Student: What chemical problem does this site on the DUF4268 domain-containing protein from Bacillaceae pose for an antibody Fv?

The target sequence is: MFDPTAFDNLKVIFEGAVYDLDLTGDIQILDRKDLFDFAHYERCYQIHYSLPYKKSLSIQFHLKADMGHFLAERKMMTEKNTAGADILIVYKGDEKLQRHLETLEEAWGEDKHWEWKEVKSSVKPTSYEGILSFNRVITEEMVDDVLQMISFSVDTLKQLDRMDF

The starting antibody is: VH: EVKLVESGGGLVQPGGSLKLSCAASGIDIDFQLMSWVRQTPEKRLEWVAYIWGGGKVKYYPDTVKGRFTISRDNAKNSLYLQMSSLRSEDTAMYYCARDPTSSSNSEESQVWGAGTTVTVSS VL: DIQMTQSPSSLSASLGGKVTITCKASQDIDYRLAWYQHKPGKGPRLLIQYGNIRQPDIPSRFTGSGSGRDYSFSISNLEPEDIAIYYCLQEGKIETFGGGTQLEIK

A model of the two together, with the target as the first chain:
Amino acid sequence: MFDPTAFDNLKVIFEGAVYDLDLTGDIQILDRKDLFDFAHYERCYQIHYSLPYKKSLSIQFHLKADMGHFLAERKMMTEKNTAGADILIVYKGDEKLQRHLETLEEAWGEDKHWEWKEVKSSVKPTSYEGILSFNRVITEEMVDDVLQMISFSVDTLKQLDRMDF
Amino acid sequence: EVKLVESGGGLVQPGGSLKLSCAASGIDIDFQLMSWVRQTPEKRLEWVAYIWGGGKVKYYPDTVKGRFTISRDNAKNSLYLQMSSLRSEDTAMYYCARDPTSSSNSEESQVWGAGTTVTVSS
Amino acid sequence: DIQMTQSPSSLSASLGGKVTITCKASQDIDYRLAWYQHKPGKGPRLLIQYGNIRQPDIPSRFTGSGSGRDYSFSISNLEPEDIAIYYCLQEGKIETFGGGTQLEIK
Repeated sequence: MFDPTAFDNLKVIFEGAVYDLDLTGDIQILDRKDLFDFAHYERCYQIHYSLPYKKSLSIQFHLKADMGHFLAERKMMTEKNTAGADILIVYKGDEKLQRHLETLEEAWGEDKHWEWKEVKSSVKPTSYEGILSFNRVITEEMVDDVLQMISFSVDTLKQLDRMDF
Repeated sequence: EVKLVESGGGLVQPGGSLKLSCAASGIDIDFQLMSWVRQTPEKRLEWVAYIWGGGKVKYYPDTVKGRFTISRDNAKNSLYLQMSSLRSEDTAMYYCARDPTSSSNSEESQVWGAGTTVTVSS
Repeated sequence: DIQMTQSPSSLSASLGGKVTITCKASQDIDYRLAWYQHKPGKGPRLLIQYGNIRQPDIPSRFTGSGSGRDYSFSISNLEPEDIAIYYCLQEGKIETFGGGTQLEIK
């Protein structure tokens, strides 16, 4: 069962953590979106950030929940189940990002799923995306783990940027 | 309280080997960018190694590359520096740290140990 | 490795005054430069990152500037607590500290 209160709680915590990193000067927030797909009852919160002065490599953090799947297929033990969300970490960049994909895979470890995309546009330069997903629903009990992942994601931006020097 | 405690320093002859340890408490070093930094007797700071979270991505300056190895044991919440082929210029106070350039969402964004002394002398 | 030349090696200044420290890199480091304060008995403290980005708890009297290979760090309205050694650090793939500047307050 989807629980909007749990999603909103996670969103506030993770949004606050990213804002704190912006306030310390570790990153710059580029965009935020809170999307709802009424056809599929899907909600996706997205926050997009980069290193200060270096927007060519960036991360979009996603928090996603899919209500329709839970409602259609499963009884949930409502009194003991904790609602949760899926998390994606989406790296966005130019050709330099593609050169570092193996280093990123190594840094995040083997139990992660990656999808690598090359995005061609008739108007914009070719860009690249690395989509990192985790094999579990994130609950409110896992907040500290996700806060560490957000911090680590920023460290990876810093280290990838430095690898060109 | 967050604490890093180095150990394993001492007196060693040139060409010798030494393994430094750094025990962390009050902080979980899993996913942390960790480093070793040394201060020479001349009060120069020298970065010696860093290791990304996950424990596989490691970097060293040319002065120690091939001689020093950084590693971590997340189960023991510990960081290590294996030093070999030691030279007199490796004499220094060695600090472990959560890497000084690391980002943080906590009030203790910069965590350093008190250091352990390595003396390389014949 | 990238070499950092930090000047001067020592400074003496009056309370309320201003000092400036410079670092020159052996190649273009594209704002990948940090400034650290180191006091006896404590670990180094990051003051400024990316050339001019002040850390959250750092007073505005600490400033950084520069680009390319040439970077400067200034402390205005000097206070007794500012007595320390100051280091620049280039933050490339291989990190390199400058030689340090000892600040005294007379």

Tutor: The largely helical surface mixes oily side chains, such as target Trp108 and Phe152, with charged ones, such as target Asp155 and Arg162. A binder must cover the former without stranding the latter away from water or a partner. Numbering is sequential along each chain. None of these antibodies has been made or assayed; structures and outcomes alike are predictions.

Student: The first step is light-chain D28F, where the aspartate grazes target Phe165. What happens?

Tutor: Predicted affinity is about the same. Light-chain Tyr31 gains a hydrogen bond to target Asp161, but the new ring still only grazes Phe165. The starting design remains the baseline, the best so far, on which each step builds.

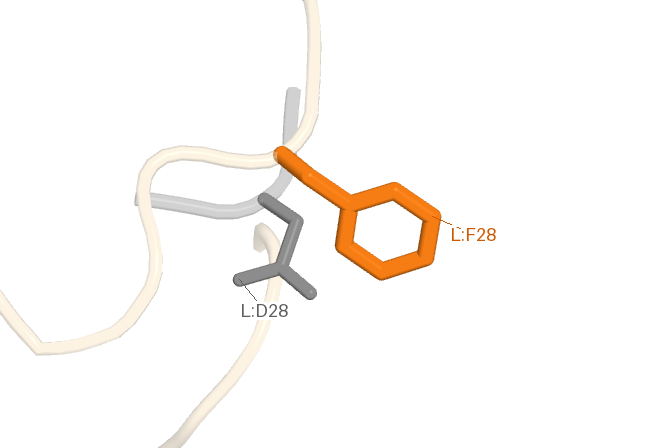
Light-chain D28F, with the old side chain gray and the new orange; target residues, where drawn, are blue. Each close-up shows one of several predicted models, with close polar atoms joined by dashes; the discussion ignores those that don't recur across predictions.

Student: Heavy-chain Gly53 lightly touches target Ala107 and Phe152. What about G53I?

Tutor: The modelled interaction is essentially unchanged. Isoleucine rests against Phe152, but heavy-chain Lys56 loses its salt bridge to target Glu110, and heavy-chain Val57 loses some packing. The effects may cancel.

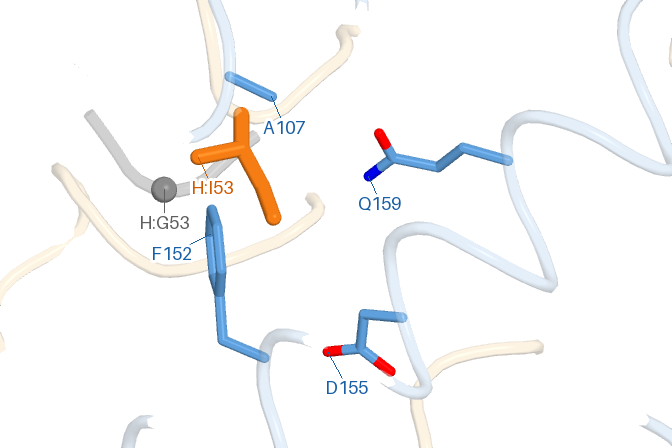
Heavy-chain G53I beside target Ala107, Phe152, Asp155 and Gln159.

Student: Heavy-chain W52G removes a ring lying against target Thr103, Ala107 and Gln159. What follows?

Tutor: A large predicted loss, with no reliable pose to inspect. Presumably the broad indole supplies packing that glycine cannot replace.

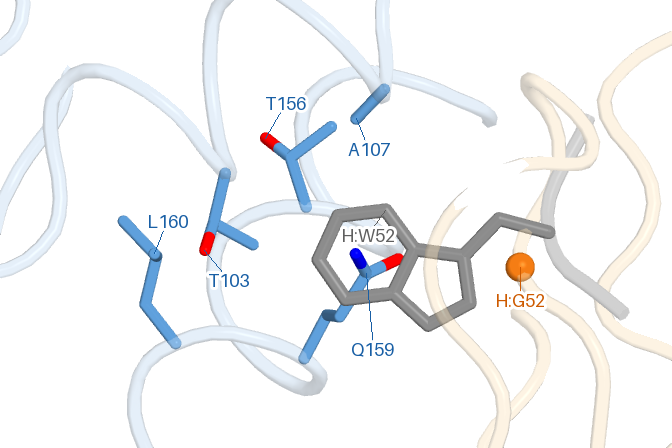
Heavy-chain W52G with target Thr103, Ala107, Thr156 and Gln159.

Student: And light-chain I53Y, where isoleucine sits against target Gly25?

Tutor: It is level with the baseline by the score. Tyrosine meets the same glycine, apparently adding nothing useful.

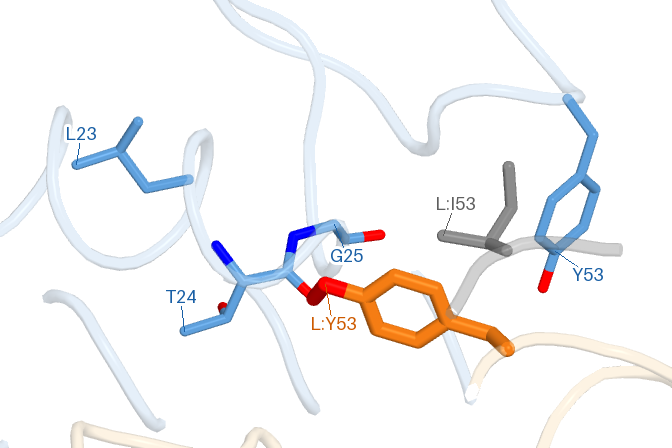
Light-chain I53Y near target Leu23, Thr24, Gly25 and Tyr53.

Student: Heavy-chain Ser102 brushes target Asp155 and Lys158. How does S102D fare?

Tutor: Predicted affinity is far lower. The antibody's placement becomes uncertain, so repulsion between the new carboxylate and Asp155 is only a plausible explanation.

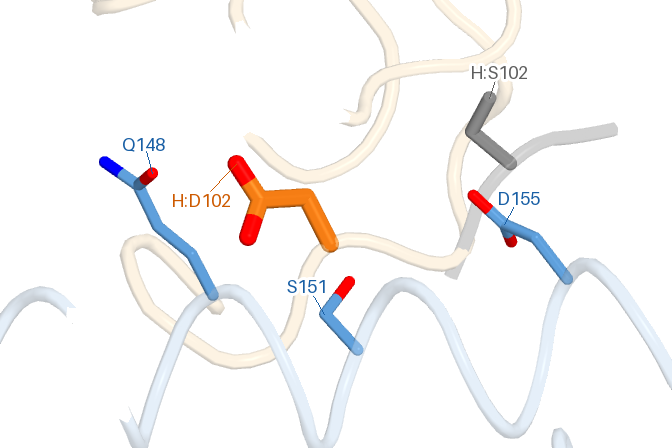
Heavy-chain S102D laid onto the earlier pose, with target Gln148, Ser151 and Asp155.

Student: What of light-chain R54L, whose arginine just reaches target Thr24?

Tutor: Predicted affinity holds steady. Leucine makes no lasting target contact, suggesting a peripheral position.

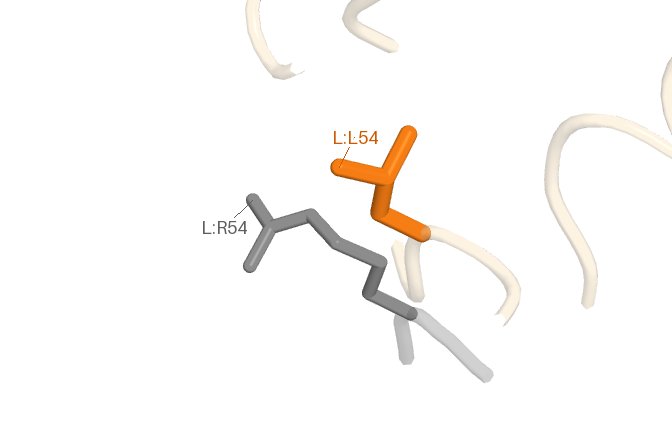
Close-up of light-chain R54L.

Student: Heavy-chain G53Y returns to the glycine skimming target Ala107 and Phe152. What does tyrosine do?

Tutor: It roughly ties by the score. It packs against both and hydrogen-bonds to target Asp155, yet heavy-chain Lys56 and Val57 lose the same contacts as with isoleucine. Bulk here seems to trade one contact for another, and the starting design stays.

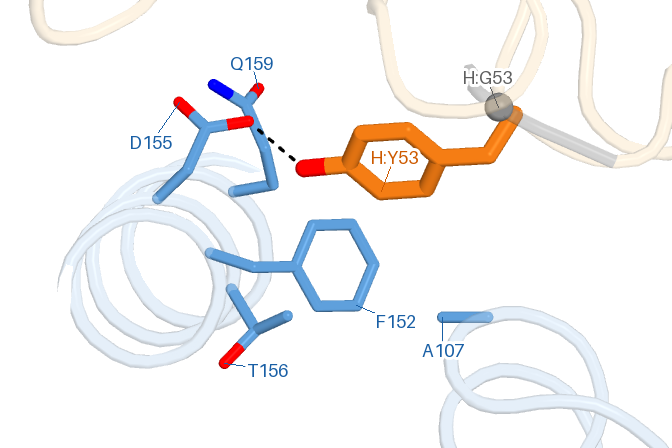
Heavy-chain G53Y, the old binder laid onto the new pose, with target Ala107, Phe152 and Asp155.

Student: Heavy-chain Gly54 has only a glancing contact with target Ala107. What about G54P?

Tutor: The modelled interaction gets stronger, and this becomes the baseline. Proline nestles against target Trp108 and Phe152, while heavy-chain Gly55 gains a backbone-to-backbone hydrogen bond with Ala107. The ring probably covers the aromatic patch and steadies the loop, outweighing losses such as the salt bridge to target Glu110.

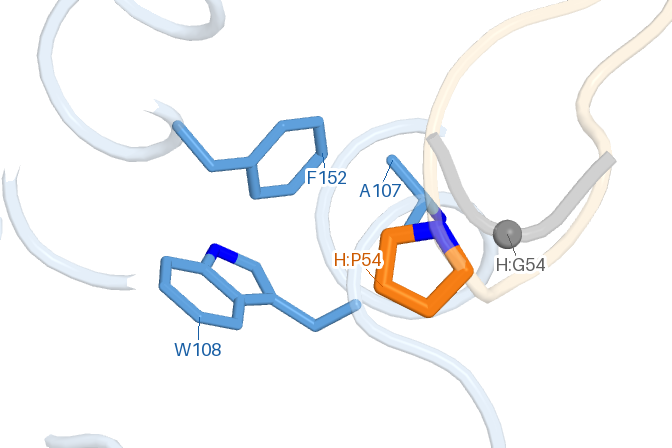
Heavy-chain G54P with target Ala107, Trp108 and Phe152.

Student: Heavy-chain G55P changes that glycine bonded to target Ala107. What is the result?

Tutor: A predicted loss. The new proline meets target Glu106, but the bond disappears and heavy-chain Pro54 leaves target Phe152. Proline has no amide hydrogen and restricts backbone angles; either could be responsible.

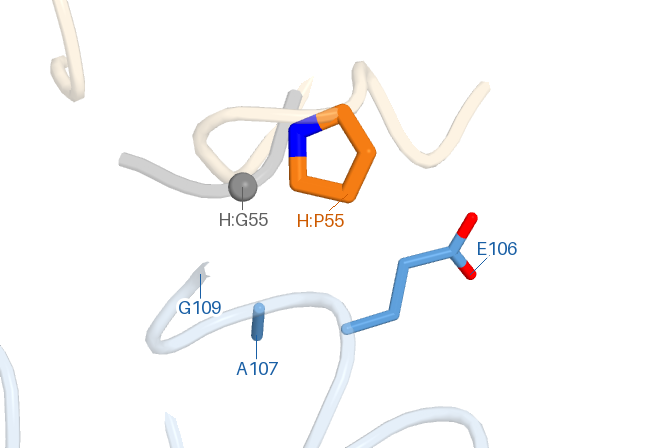
Heavy-chain G55P beside target Glu106, Ala107 and Gly109.

Student: And heavy-chain P54R, replacing the proline against target Trp108 and Phe152?

Tutor: It is inferior by the score. Arginine gives up that packing and approaches target Lys112, which likely repels it. The backbone bond from heavy-chain Gly55 also goes, so proline stays.

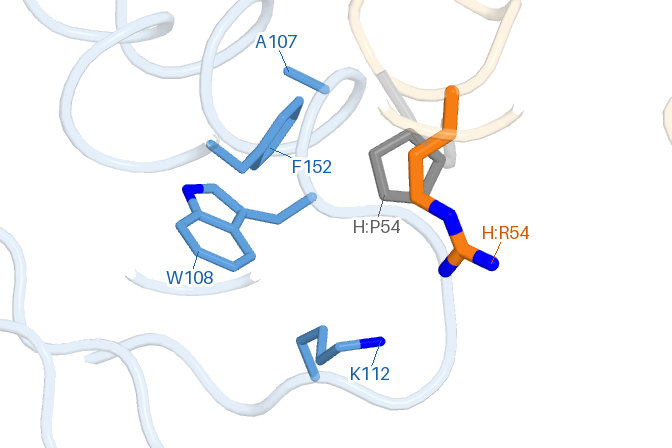
Heavy-chain P54R with target Ala107, Trp108, Lys112 and Phe152.

Student: Light-chain Asp28 still skirts target Phe165. How does D28Y do?

Tutor: There is no appreciable predicted change. Like phenylalanine, tyrosine hardly reaches Phe165, so this position may be too distant for stacking.

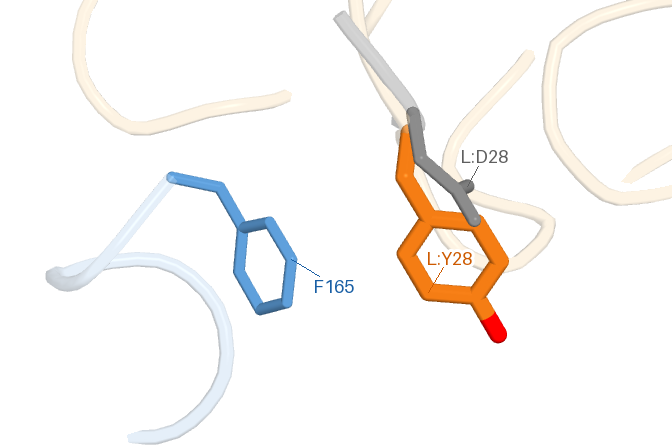
Light-chain D28Y near target Phe165.

Student: Light-chain Gly92 faintly contacts target Arg162 and Phe165. What does G92Q bring?

Tutor: The modelled interaction gets much weaker. Glutamine scarcely touches Arg162, and light-chain Lys93 and Arg32 lose hydrogen bonds to the backbones of target Arg162 and Asp161, respectively. Light-chain Glu91 gains a bond to Arg162, but the added side chain probably disturbs a close backbone fit.

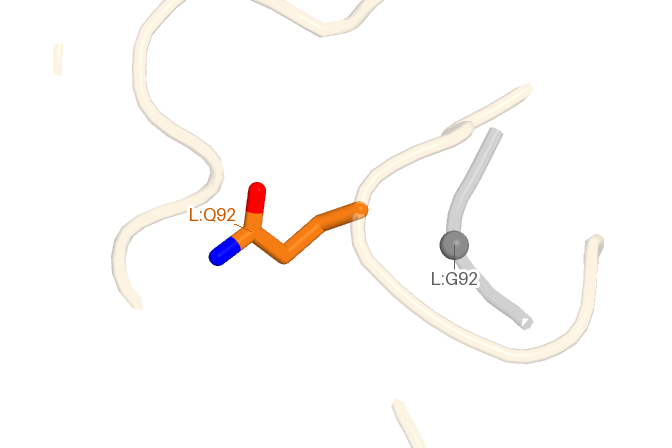
Light-chain G92Q, with the old binder laid onto the new pose.

Student: Heavy-chain S102D comes up again, now alongside heavy-chain Pro54, with the serine grazing target Asp155. What happens here?

Tutor: Predicted affinity is lower. Aspartate only brushes target Asp155 and Gln159, and heavy-chain Thr101 loses its backbone hydrogen bond to target Lys158. Repulsion between acids would fit both steps with this change.

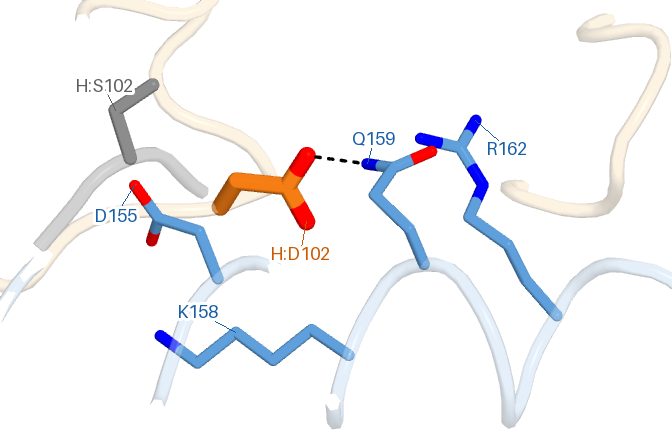
Heavy-chain S102D with target Asp155, Lys158, Gln159 and Arg162.

Student: Heavy-chain Leu33 leans on target Gln159. What about L33Q?

Tutor: That is a predicted gain, and it joins heavy-chain G54P in the baseline. Glutamine lies against target Asp155, heavy-chain Tyr50 packs and hydrogen-bonds with Gln159, and heavy-chain Trp52 reaches target Met163. A flexible, neutral amide may suit this polar spot while letting the neighbouring rings settle.

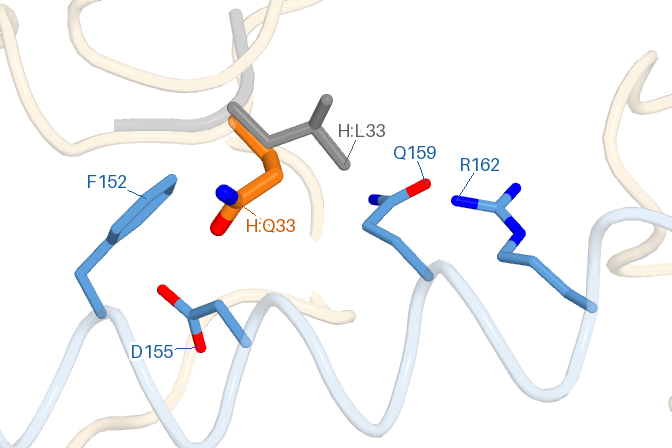
Heavy-chain L33Q with target Phe152, Asp155, Gln159 and Arg162.

Student: And heavy-chain Q33H, exchanging that glutamine against target Asp155?

Tutor: It is far inferior by the score. Histidine keeps that contact and hydrogen-bonds to target Gln159, but heavy-chain Trp52 and Pro54 part from target Met163 and Trp108, respectively. The rigid ring perhaps displaces packing worth more than its new bond.

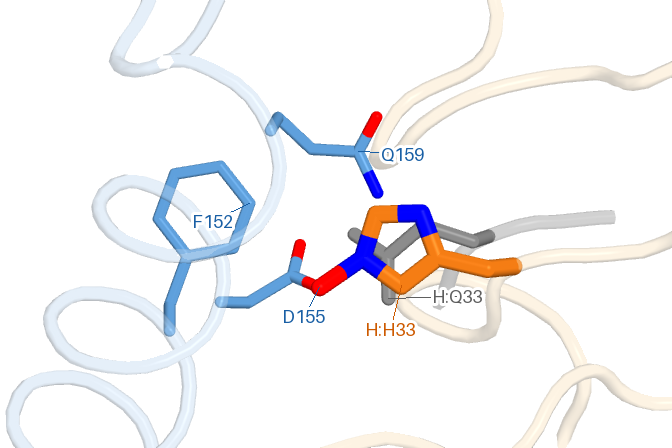
Heavy-chain Q33H beside target Phe152, Asp155 and Gln159.

Student: Heavy-chain Gly55 still bonds to the backbone of target Ala107. How does G55S fare?

Tutor: The predicted loss is large. Serine holds no steady target contact, and heavy-chain Trp52 loses target Met163. Since serine, unlike proline, retains an amide hydrogen, the loop likely needs glycine's small size or backbone freedom.

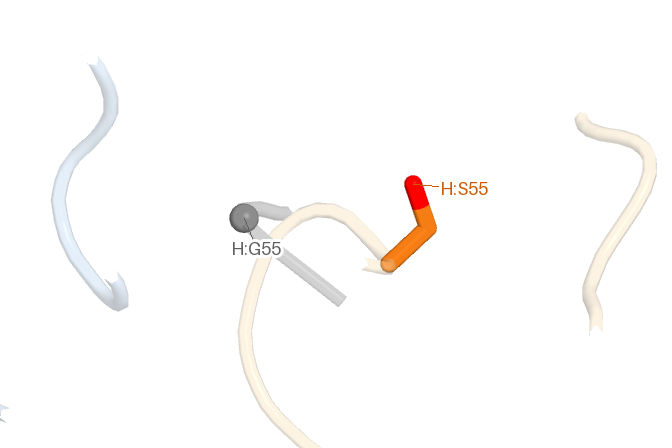
Heavy-chain G55S, with the old binder laid onto the new pose.

Student: Which design is best overall?

Tutor: Heavy-chain L33Q/G54P, with a confidently modelled interface and far higher predicted affinity than the start.

Its sequence is: VH: EVKLVESGGGLVQPGGSLKLSCAASGIDIDFQQMSWVRQTPEKRLEWVAYIWGPGKVKYYPDTVKGRFTISRDNAKNSLYLQMSSLRSEDTAMYYCARDPTSSSNSEESQVWGAGTTVTVSS VL: DIQMTQSPSSLSASLGGKVTITCKASQDIDYRLAWYQHKPGKGPRLLIQYGNIRQPDIPSRFTGSGSGRDYSFSISNLEPEDIAIYYCLQEGKIETFGGGTQLEIK

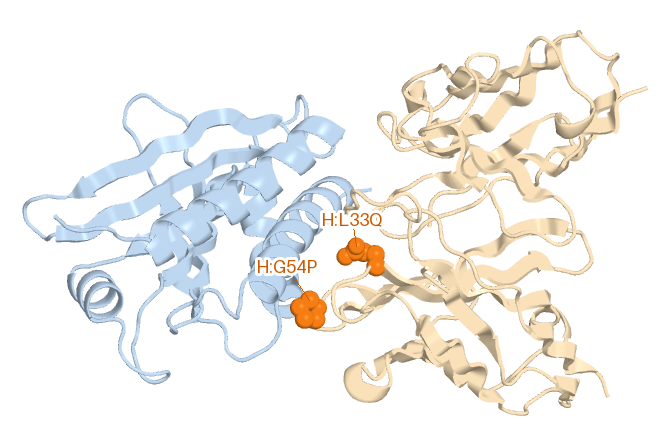
The final complex, target pale blue and binder pale orange, with heavy-chain L33Q/G54P as orange spheres.

Student: So what does this target want from a binder?

Tutor: The predictions favor a broad aromatic at heavy-chain 52, proline at 54 against target Trp108 and Phe152, and glycine at 55 bonding to target Ala107. Beside target Asp155, they prefer glutamine at heavy-chain 33 to leucine or histidine. Light-chain 92 is favored as glycine, close to target Arg162.

Polar contacts complete the modelled interface: heavy-chain Ser103 hydrogen-bonds to target Asp155, while light-chain Arg32 and Glu95 form salt bridges with target Asp161 and Arg162, though no step tests these directly.

The predictions argue against removing the heavy-chain Trp52 ring, placing arginine at heavy-chain 54 or aspartate at heavy-chain 102 near like charges, and replacing heavy-chain Gly55 or light-chain Gly92. Extra bulk at heavy-chain 53 or light-chain 28 and 53 brings no predicted gain.